# Mutating a minibinder against a helix-turn-helix protein

An isoleucine, flanked in sequence by two arginines, lay near the end of a helix in the target, a helix-turn-helix protein from Acidaminococcaceae. It offered a hydrophobic foothold on an otherwise heavily charged surface. Nothing here was tested at the bench: the structures and all effects on binding were computed.

Target sequence: MKLNYKHLGRRIREERIRAGVSQARLAEMTDSSPQYISHIENARKKASLGLIVRIANALEISVDQLLSESLTGSSYPGDAELSRLLSGCSNYERRVILDSAKALRSILEENGWMVLADKE

Starting binder, 89 residues: MSKKEKEIDKNMEKYGKILKKLEKEVKKIGKEFGLSPDESYFKGRQLQDKIMKKTLSGDEPTEEDIKKAEKLKKKLLKELRKELKKESQ

That isoleucine was the target's I17, and the binder surrounded it with M12, Y15, M52, L56 and P61. The binder's second helix faced the target's R11, E14, E15 and R18, while the following loop carried D59 and E60 toward the target's R13, R16 and Q23. Each step mutated the best binder so far, called the template.

## Step 1: I8->T, Q48->W, E60->F

In the binder's first helix, I8 grazed the target's S22. Q48, in the second, hydrogen-bonded to target R18, and E60 formed a salt bridge with target R16. Predicted binding was greatly reduced. No reliable pose emerged, perhaps because two polar partners of arginines had become bulky aromatics.

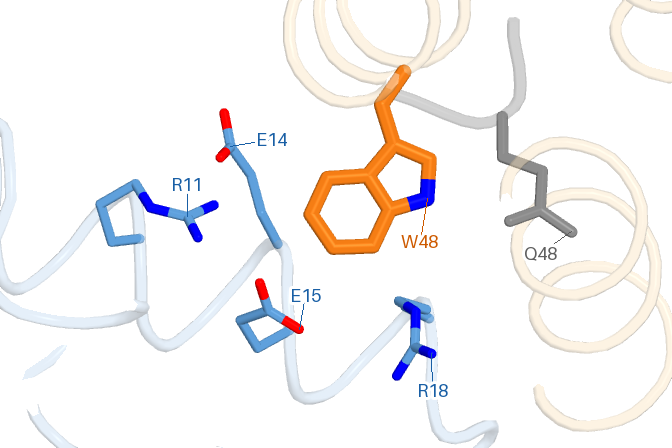
Q48->W near target R11, E14, E15 and R18, with the old side chain gray, the new one orange and the target's residues blue. Only one of the repeated predictions is pictured each time, with dashes for its possible hydrogen bonds; the description keeps to bonds found in a majority of the models.

## Step 2: F42->R, D59->E, E83->K

F42 and E83, in the second and third helices, had no stable contact, whereas D59 bonded to the target's R13, R16, Q23, S38 and N42. The modelled interaction became much weaker, with no trustworthy placement. Glutamate may have been too long for that polar network, although the other mutations could have disturbed the binder itself.

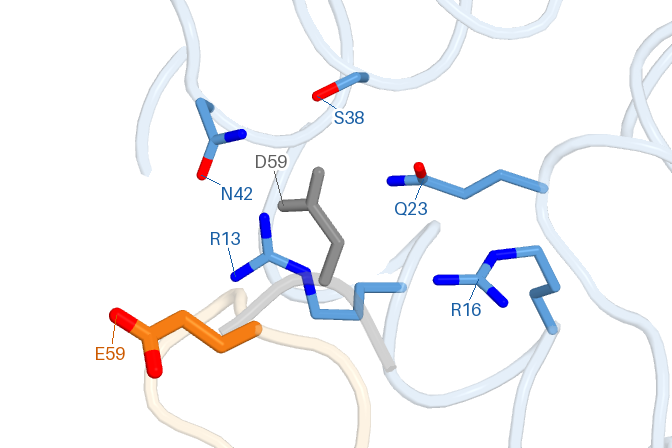
D59->E with target R13, R16, Q23, S38 and N42.

## Step 3: I8->L, E60->S, P61->E

I8 lay at the edge of the interface, E60 held the target's R16 and the backbone of its Q23, and P61 rested on its I17. The modelled interface deteriorated badly, leaving the pose uncertain. Losing a salt bridge and a loop-stiffening proline together was a plausible cause.

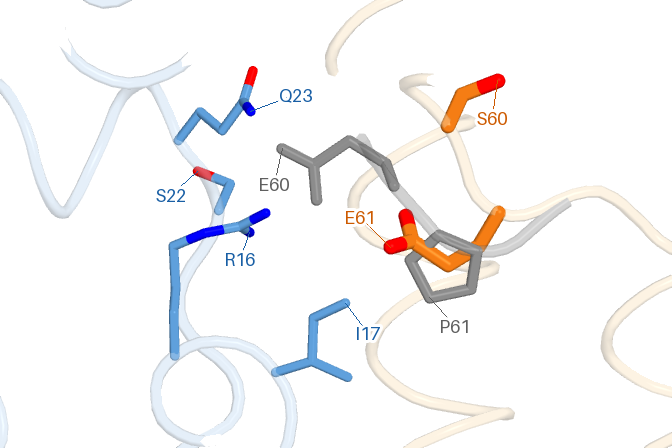
E60->S and P61->E with target R16, I17, S22 and Q23.

## Step 4: I18->T

The binder's I18, in the first helix, made no lasting contact with the target. Predicted binding was essentially unchanged. Threonine made none either, and the starting design remained the template.

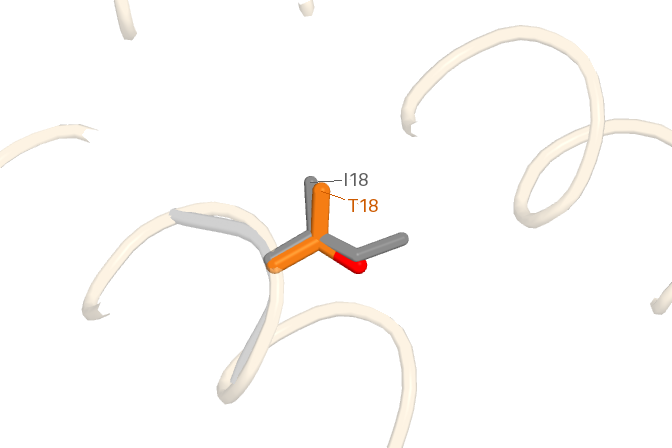
I18->T, with no target residue close enough to show.

## Step 5: D49->S, I66->V

D49, in the second helix, formed salt bridges with the target's R11 and R18 but also sat close to its acidic E14 and E15. I66, in the third, was off the interface. The modelled interaction got stronger, and both mutations entered the template.

S49 hydrogen-bonded to target E14, the pose shifted, and binder P61 came off target I17. Relief of repulsion may have outweighed the lost salt bridges, though serine was never tested apart from V66.

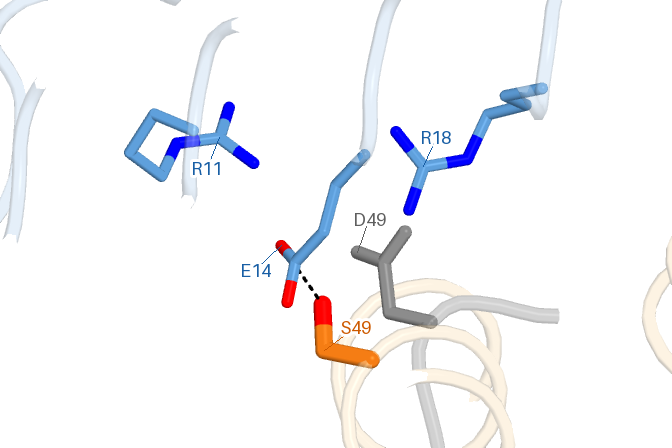
D49->S with target R11, E14 and R18.

## Step 6: M12->S

M12 reached from the first helix onto the target's I17 and G20. Predicted binding improved, and serine was carried forward.

S12 only brushed the target loop from G20 to S22, and binder S49 lost its bond to target E14. However, binder D9 now hydrogen-bonded to target S22, and binder L19 settled against target R18. A smaller side chain probably let the helix seat better.

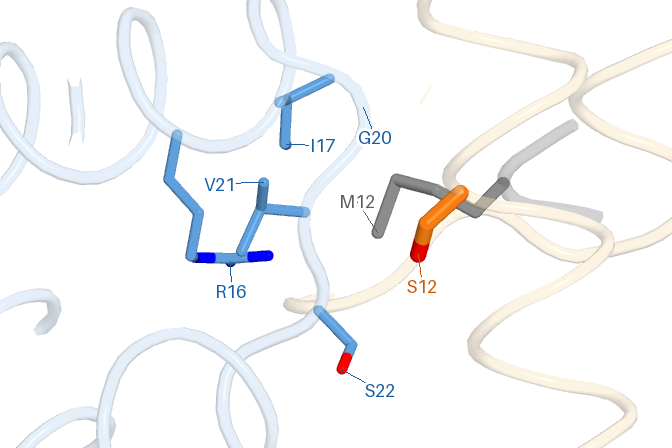
M12->S with target R16, I17, G20, V21 and S22.

## Step 7: E60->T

E60 paired with the target's R16, lay against S22 and Q23, and hydrogen-bonded to the Q23 backbone. The variant was far inferior by the score.

Threonine hardly reached target R16 or Q23. The pose moved, and binder D59 lost its hold on target Q23 and S38. This lone substitution suggested that the carboxylate at 60 anchored the surrounding loop.

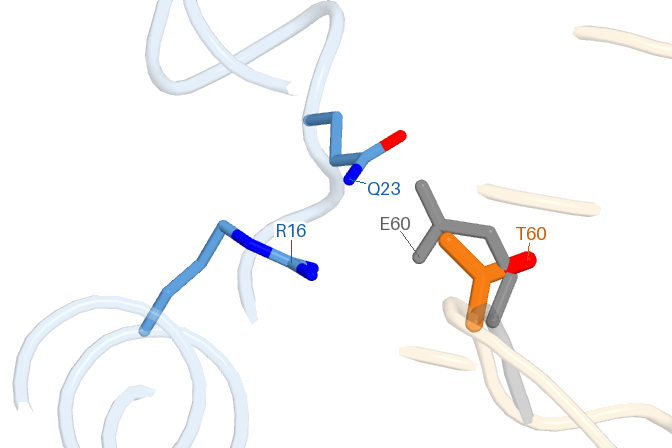
E60->T with target R16 and Q23.

## Step 8: R45->K, L56->F, D59->A

R45, in the second helix, formed a salt bridge with target E15 and leaned on target R18. L56 covered target I17, and D59 held its polar network. Predicted binding fell sharply.

In a shifted pose, F56 still covered target I17, but K45 lost the salt bridge while staying near the like charge of target R18. A59 kept only the backbone bond to target R16. Either polar loss could have been responsible.

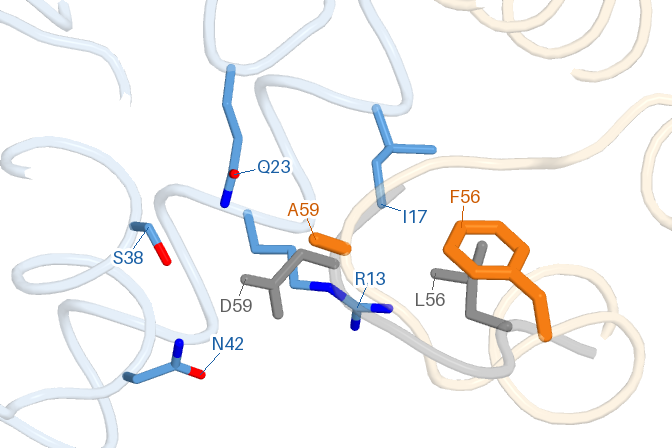
D59->A and L56->F with target R13, I17, Q23, S38 and N42.

## Step 9: G16->D, G58->W

The binder's G16, in the first helix, skimmed the target's I17, R18 and G20, while G58 in the loop had no steady partner. The modelled interaction was much weaker, and no dependable pose was found. Larger residues may have crowded the approach or strained the loop.

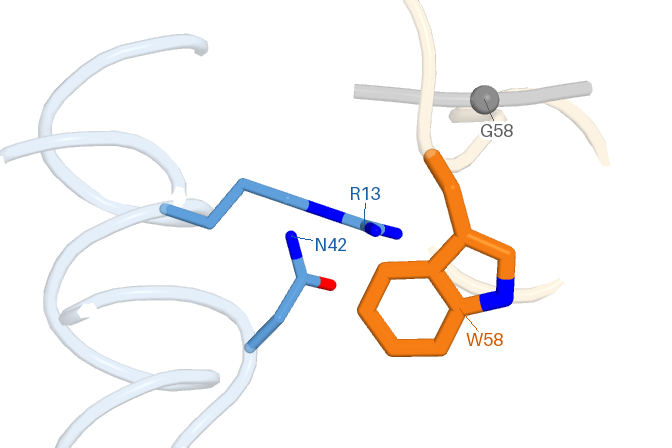
G58->W with target R13 and N42.

## Step 10: M52->I, L56->V, E60->D

M52, in the second helix, lay on the target's E14 and I17. L56 also touched I17, and E60 gripped target R16 and Q23. The modelled interface improved, and all three mutations joined the template.

I52 and D60 preserved their predecessors' contacts. V56 left target I17, and both it and binder G58 made backbone hydrogen bonds to target R13. Binder S49 regained target E14, while D59 gave up its bonds to target R13, Q23 and N42. Shorter side chains may have let the loop settle differently, but no single mutation could be credited.

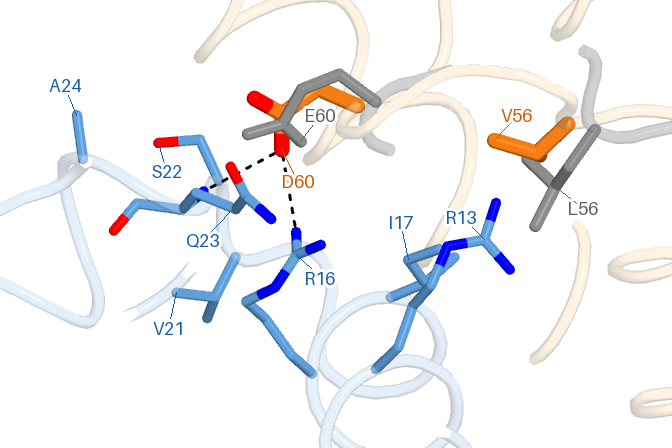
E60->D and L56->V with target R13, R16, I17, S22 and Q23.

## Step 11: D65->G, L72->E

Both binder residues sat in the third helix, without regular target contacts. Predicted binding stayed about level, so the template stood. Neither replacement engaged the target, and a new backbone bond from binder R45 to target R18 brought no evident benefit.

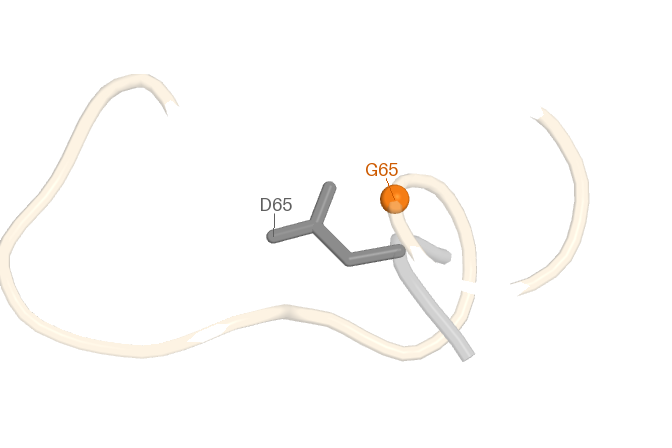
D65->G, with no target residue within drawing range.

## Step 12: M1->P, D65->G

Neither the binder's N-terminal M1 nor its D65 had a steady partner on the target. The variant scored about the same and was not adopted. The new residues also stayed clear of the interface, and the backbone bond between binder R45 and target R18 reappeared.

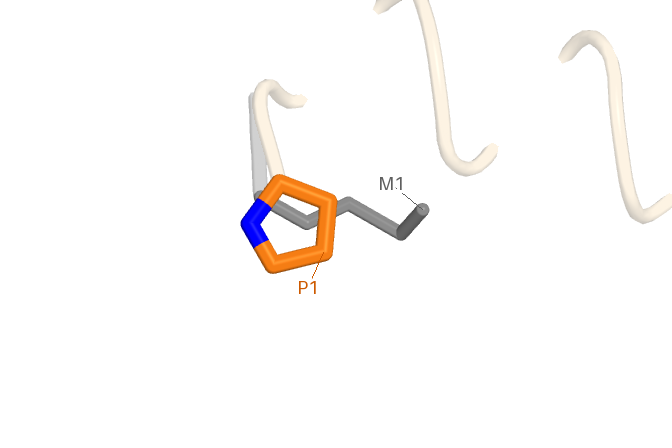
M1->P, with no target residue nearby to draw.

## Step 13: L19->Q, V56->Q

L19 lay along target R18, and V56 bonded through its backbone to target R13. The modelled interaction weakened.

Q19 still touched target R18, and Q56 moved onto target I17. Binder D59 recovered its salt bridge with target R13, but the backbone bonds from binder 56 and 58 to that arginine disappeared, as did the bond from binder Q48 to target R18. Those losses apparently outweighed the gains.

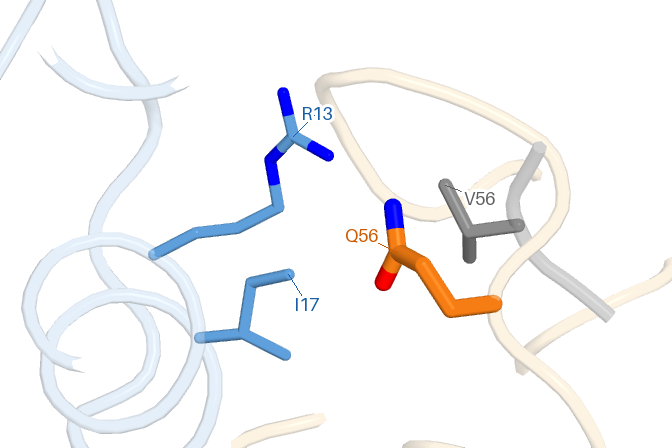
V56->Q with target R13 and I17.

## Step 14: S12->W, G58->W, D59->N

S12 by now sat against the target's V21 and S22. G58 bonded to target R13, and D59 touched target R16, Q23 and S38. Predicted binding was severely reduced.

W12 spread over target I17 and the adjoining loop, and W58 over target R13, E41 and N42. Yet N59 held nothing, and binder D60 lost its bonds to target R16 and Q23. Added bulk or the missing charge probably unseated the acidic loop.

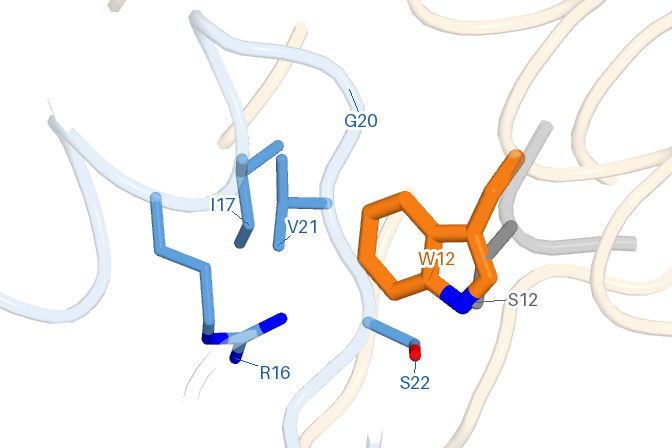
S12->W with target R16, I17, G20, V21 and S22.

## Step 15: I52->V, D59->T, P61->I

I52 spanned the target's E14 and I17, D59 bonded to its R16 and S38, and P61 just reached its I17. This combination proved far inferior by the score.

V52 and I61 both touched target I17, but T59 retained only packing against target Q23. Binder D60 lost its salt bridge, and binder S49 and V56 their hydrogen bonds. Extra hydrophobic contact seemingly could not replace them.

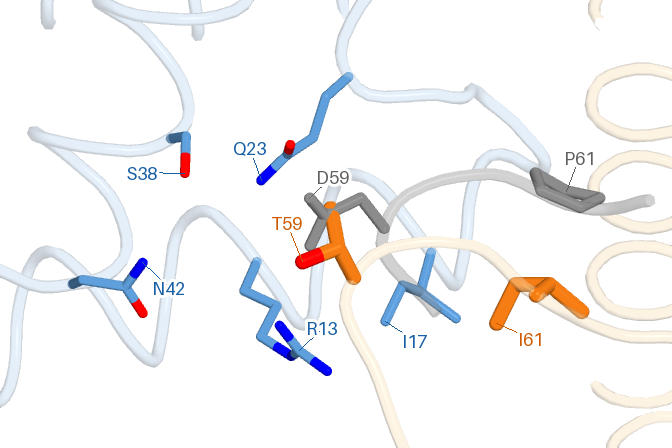
D59->T and P61->I with target R13, I17, Q23, S38 and N42.

## Step 16: L19->I, R45->M, D60->P

L19 and R45 both leaned on target R18. R45 also paired with target E15, and D60 with target R16. The modelled interface deteriorated greatly.

I19 stayed on target R18, but M45 and P60 made only glancing contacts. In the altered pose, binder E23 gained a salt bridge to target R18 while binder Q48 let go of it. Removal of both original salt bridges was the likeliest explanation.

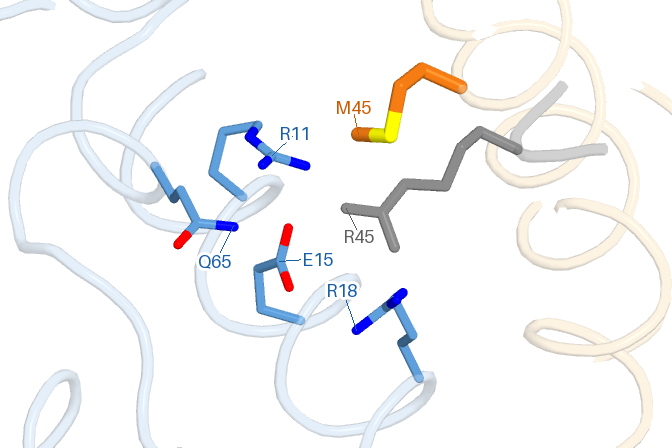
R45->M with target R11, E15, R18 and Q65.

## Step 17: Y15->I, L19->D, V56->E

Y15, in the first helix, covered target I17. L19 touched target R18, and V56 bonded to target R13. A large drop in predicted binding followed.

I15 kept its contact, and D19 even formed a salt bridge with target R18. E56 lay against target R13 without the backbone bond, and binder S49 lost target E14. These contacts did not readily explain the size of the drop.

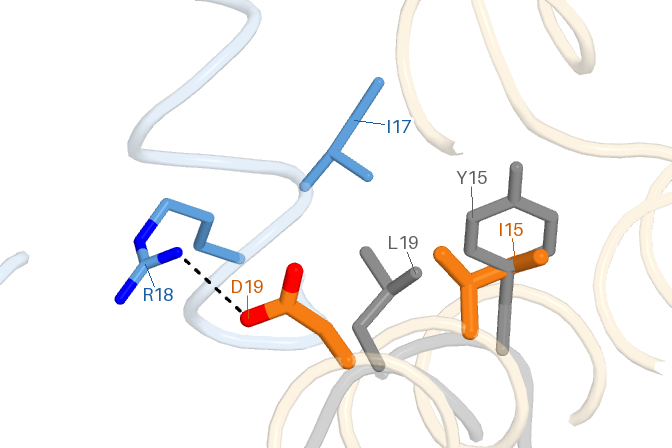
L19->D and Y15->I with target I17 and R18.

## Step 18: E13->D, G16->A

In the binder's first helix, E13 grazed target G20, and G16 lightly touched target I17, R18 and G20. The modelled interaction held roughly steady, and the template was retained. Both replacements remained marginal contacts, so there seemed to be room for a methyl group at binder position 16.

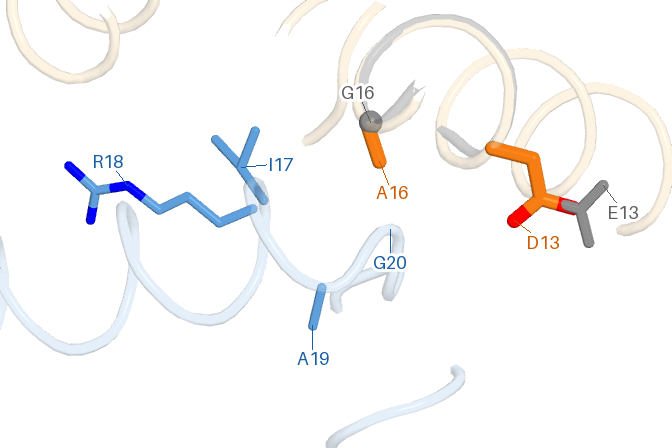
G16->A and E13->D with target I17, R18, A19 and G20.

## Step 19: I52->K, P61->W

I52 rested on the target's E14 and I17, with P61 at the fringe of I17. The modelled interaction became far weaker, and the binder could not be placed with confidence. A charge against the isoleucine may have been costly, as may a large ring in place of the loop's proline.

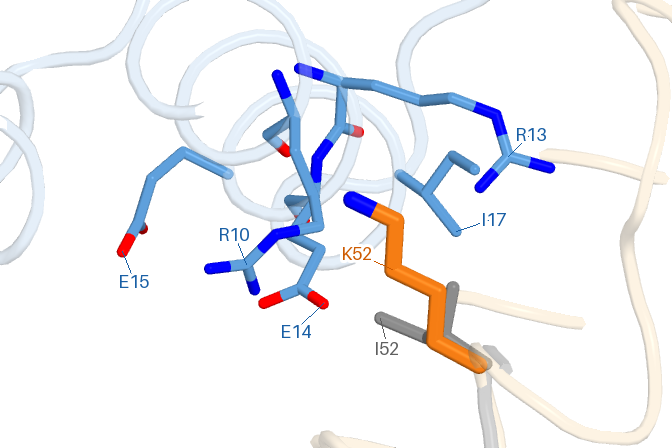
I52->K with target R10, R13, E14, E15 and I17.

## What the target wants from a binder

The best design came from step 10 and carried M12->S, D49->S, M52->I, L56->V, E60->D and I66->V. It was far superior to the start by the score, with a confidently predicted interface.

Final binder: MSKKEKEIDKNSEKYGKILKKLEKEVKKIGKEFGLSPDESYFKGRQLQSKIIKKTVSGDDPTEEDVKKAEKLKKKLLKELRKELKKESQ

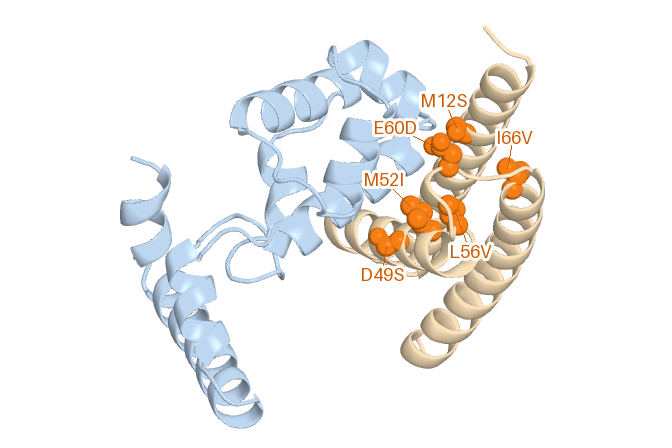
The final complex, with the target pale blue, the binder pale orange and the side chains that differ from the start as orange spheres.

Above all, the predictions favored an acidic binder loop. Position 60 needed a carboxylate, aspartate or glutamate, to hold the target's R16 and Q23 backbone. Every variant that replaced D59 also fared much worse, although each carried other mutations. In the best design, binder V56 and G58 presented their backbone to target R13.

Around the target's I17 and R18, the predictions favored hydrophobic cover from binder Y15, L19 and I52, with Q48 hydrogen-bonding to the arginine. Binder R45 paired with target E15, and a neutral serine at 49 bonded to both target E14 and R18. Serine was preferred to methionine at binder position 12, facing the target loop where binder D9 bonded to S22.

The changes to avoid, on these predictions, were removing the loop's acids and, less certainly because they came in combinations, replacing R45 or P61 and adding bulk at binder positions 12 or 58. New salt bridges and broader packing did not rescue variants that lost established hydrogen bonds.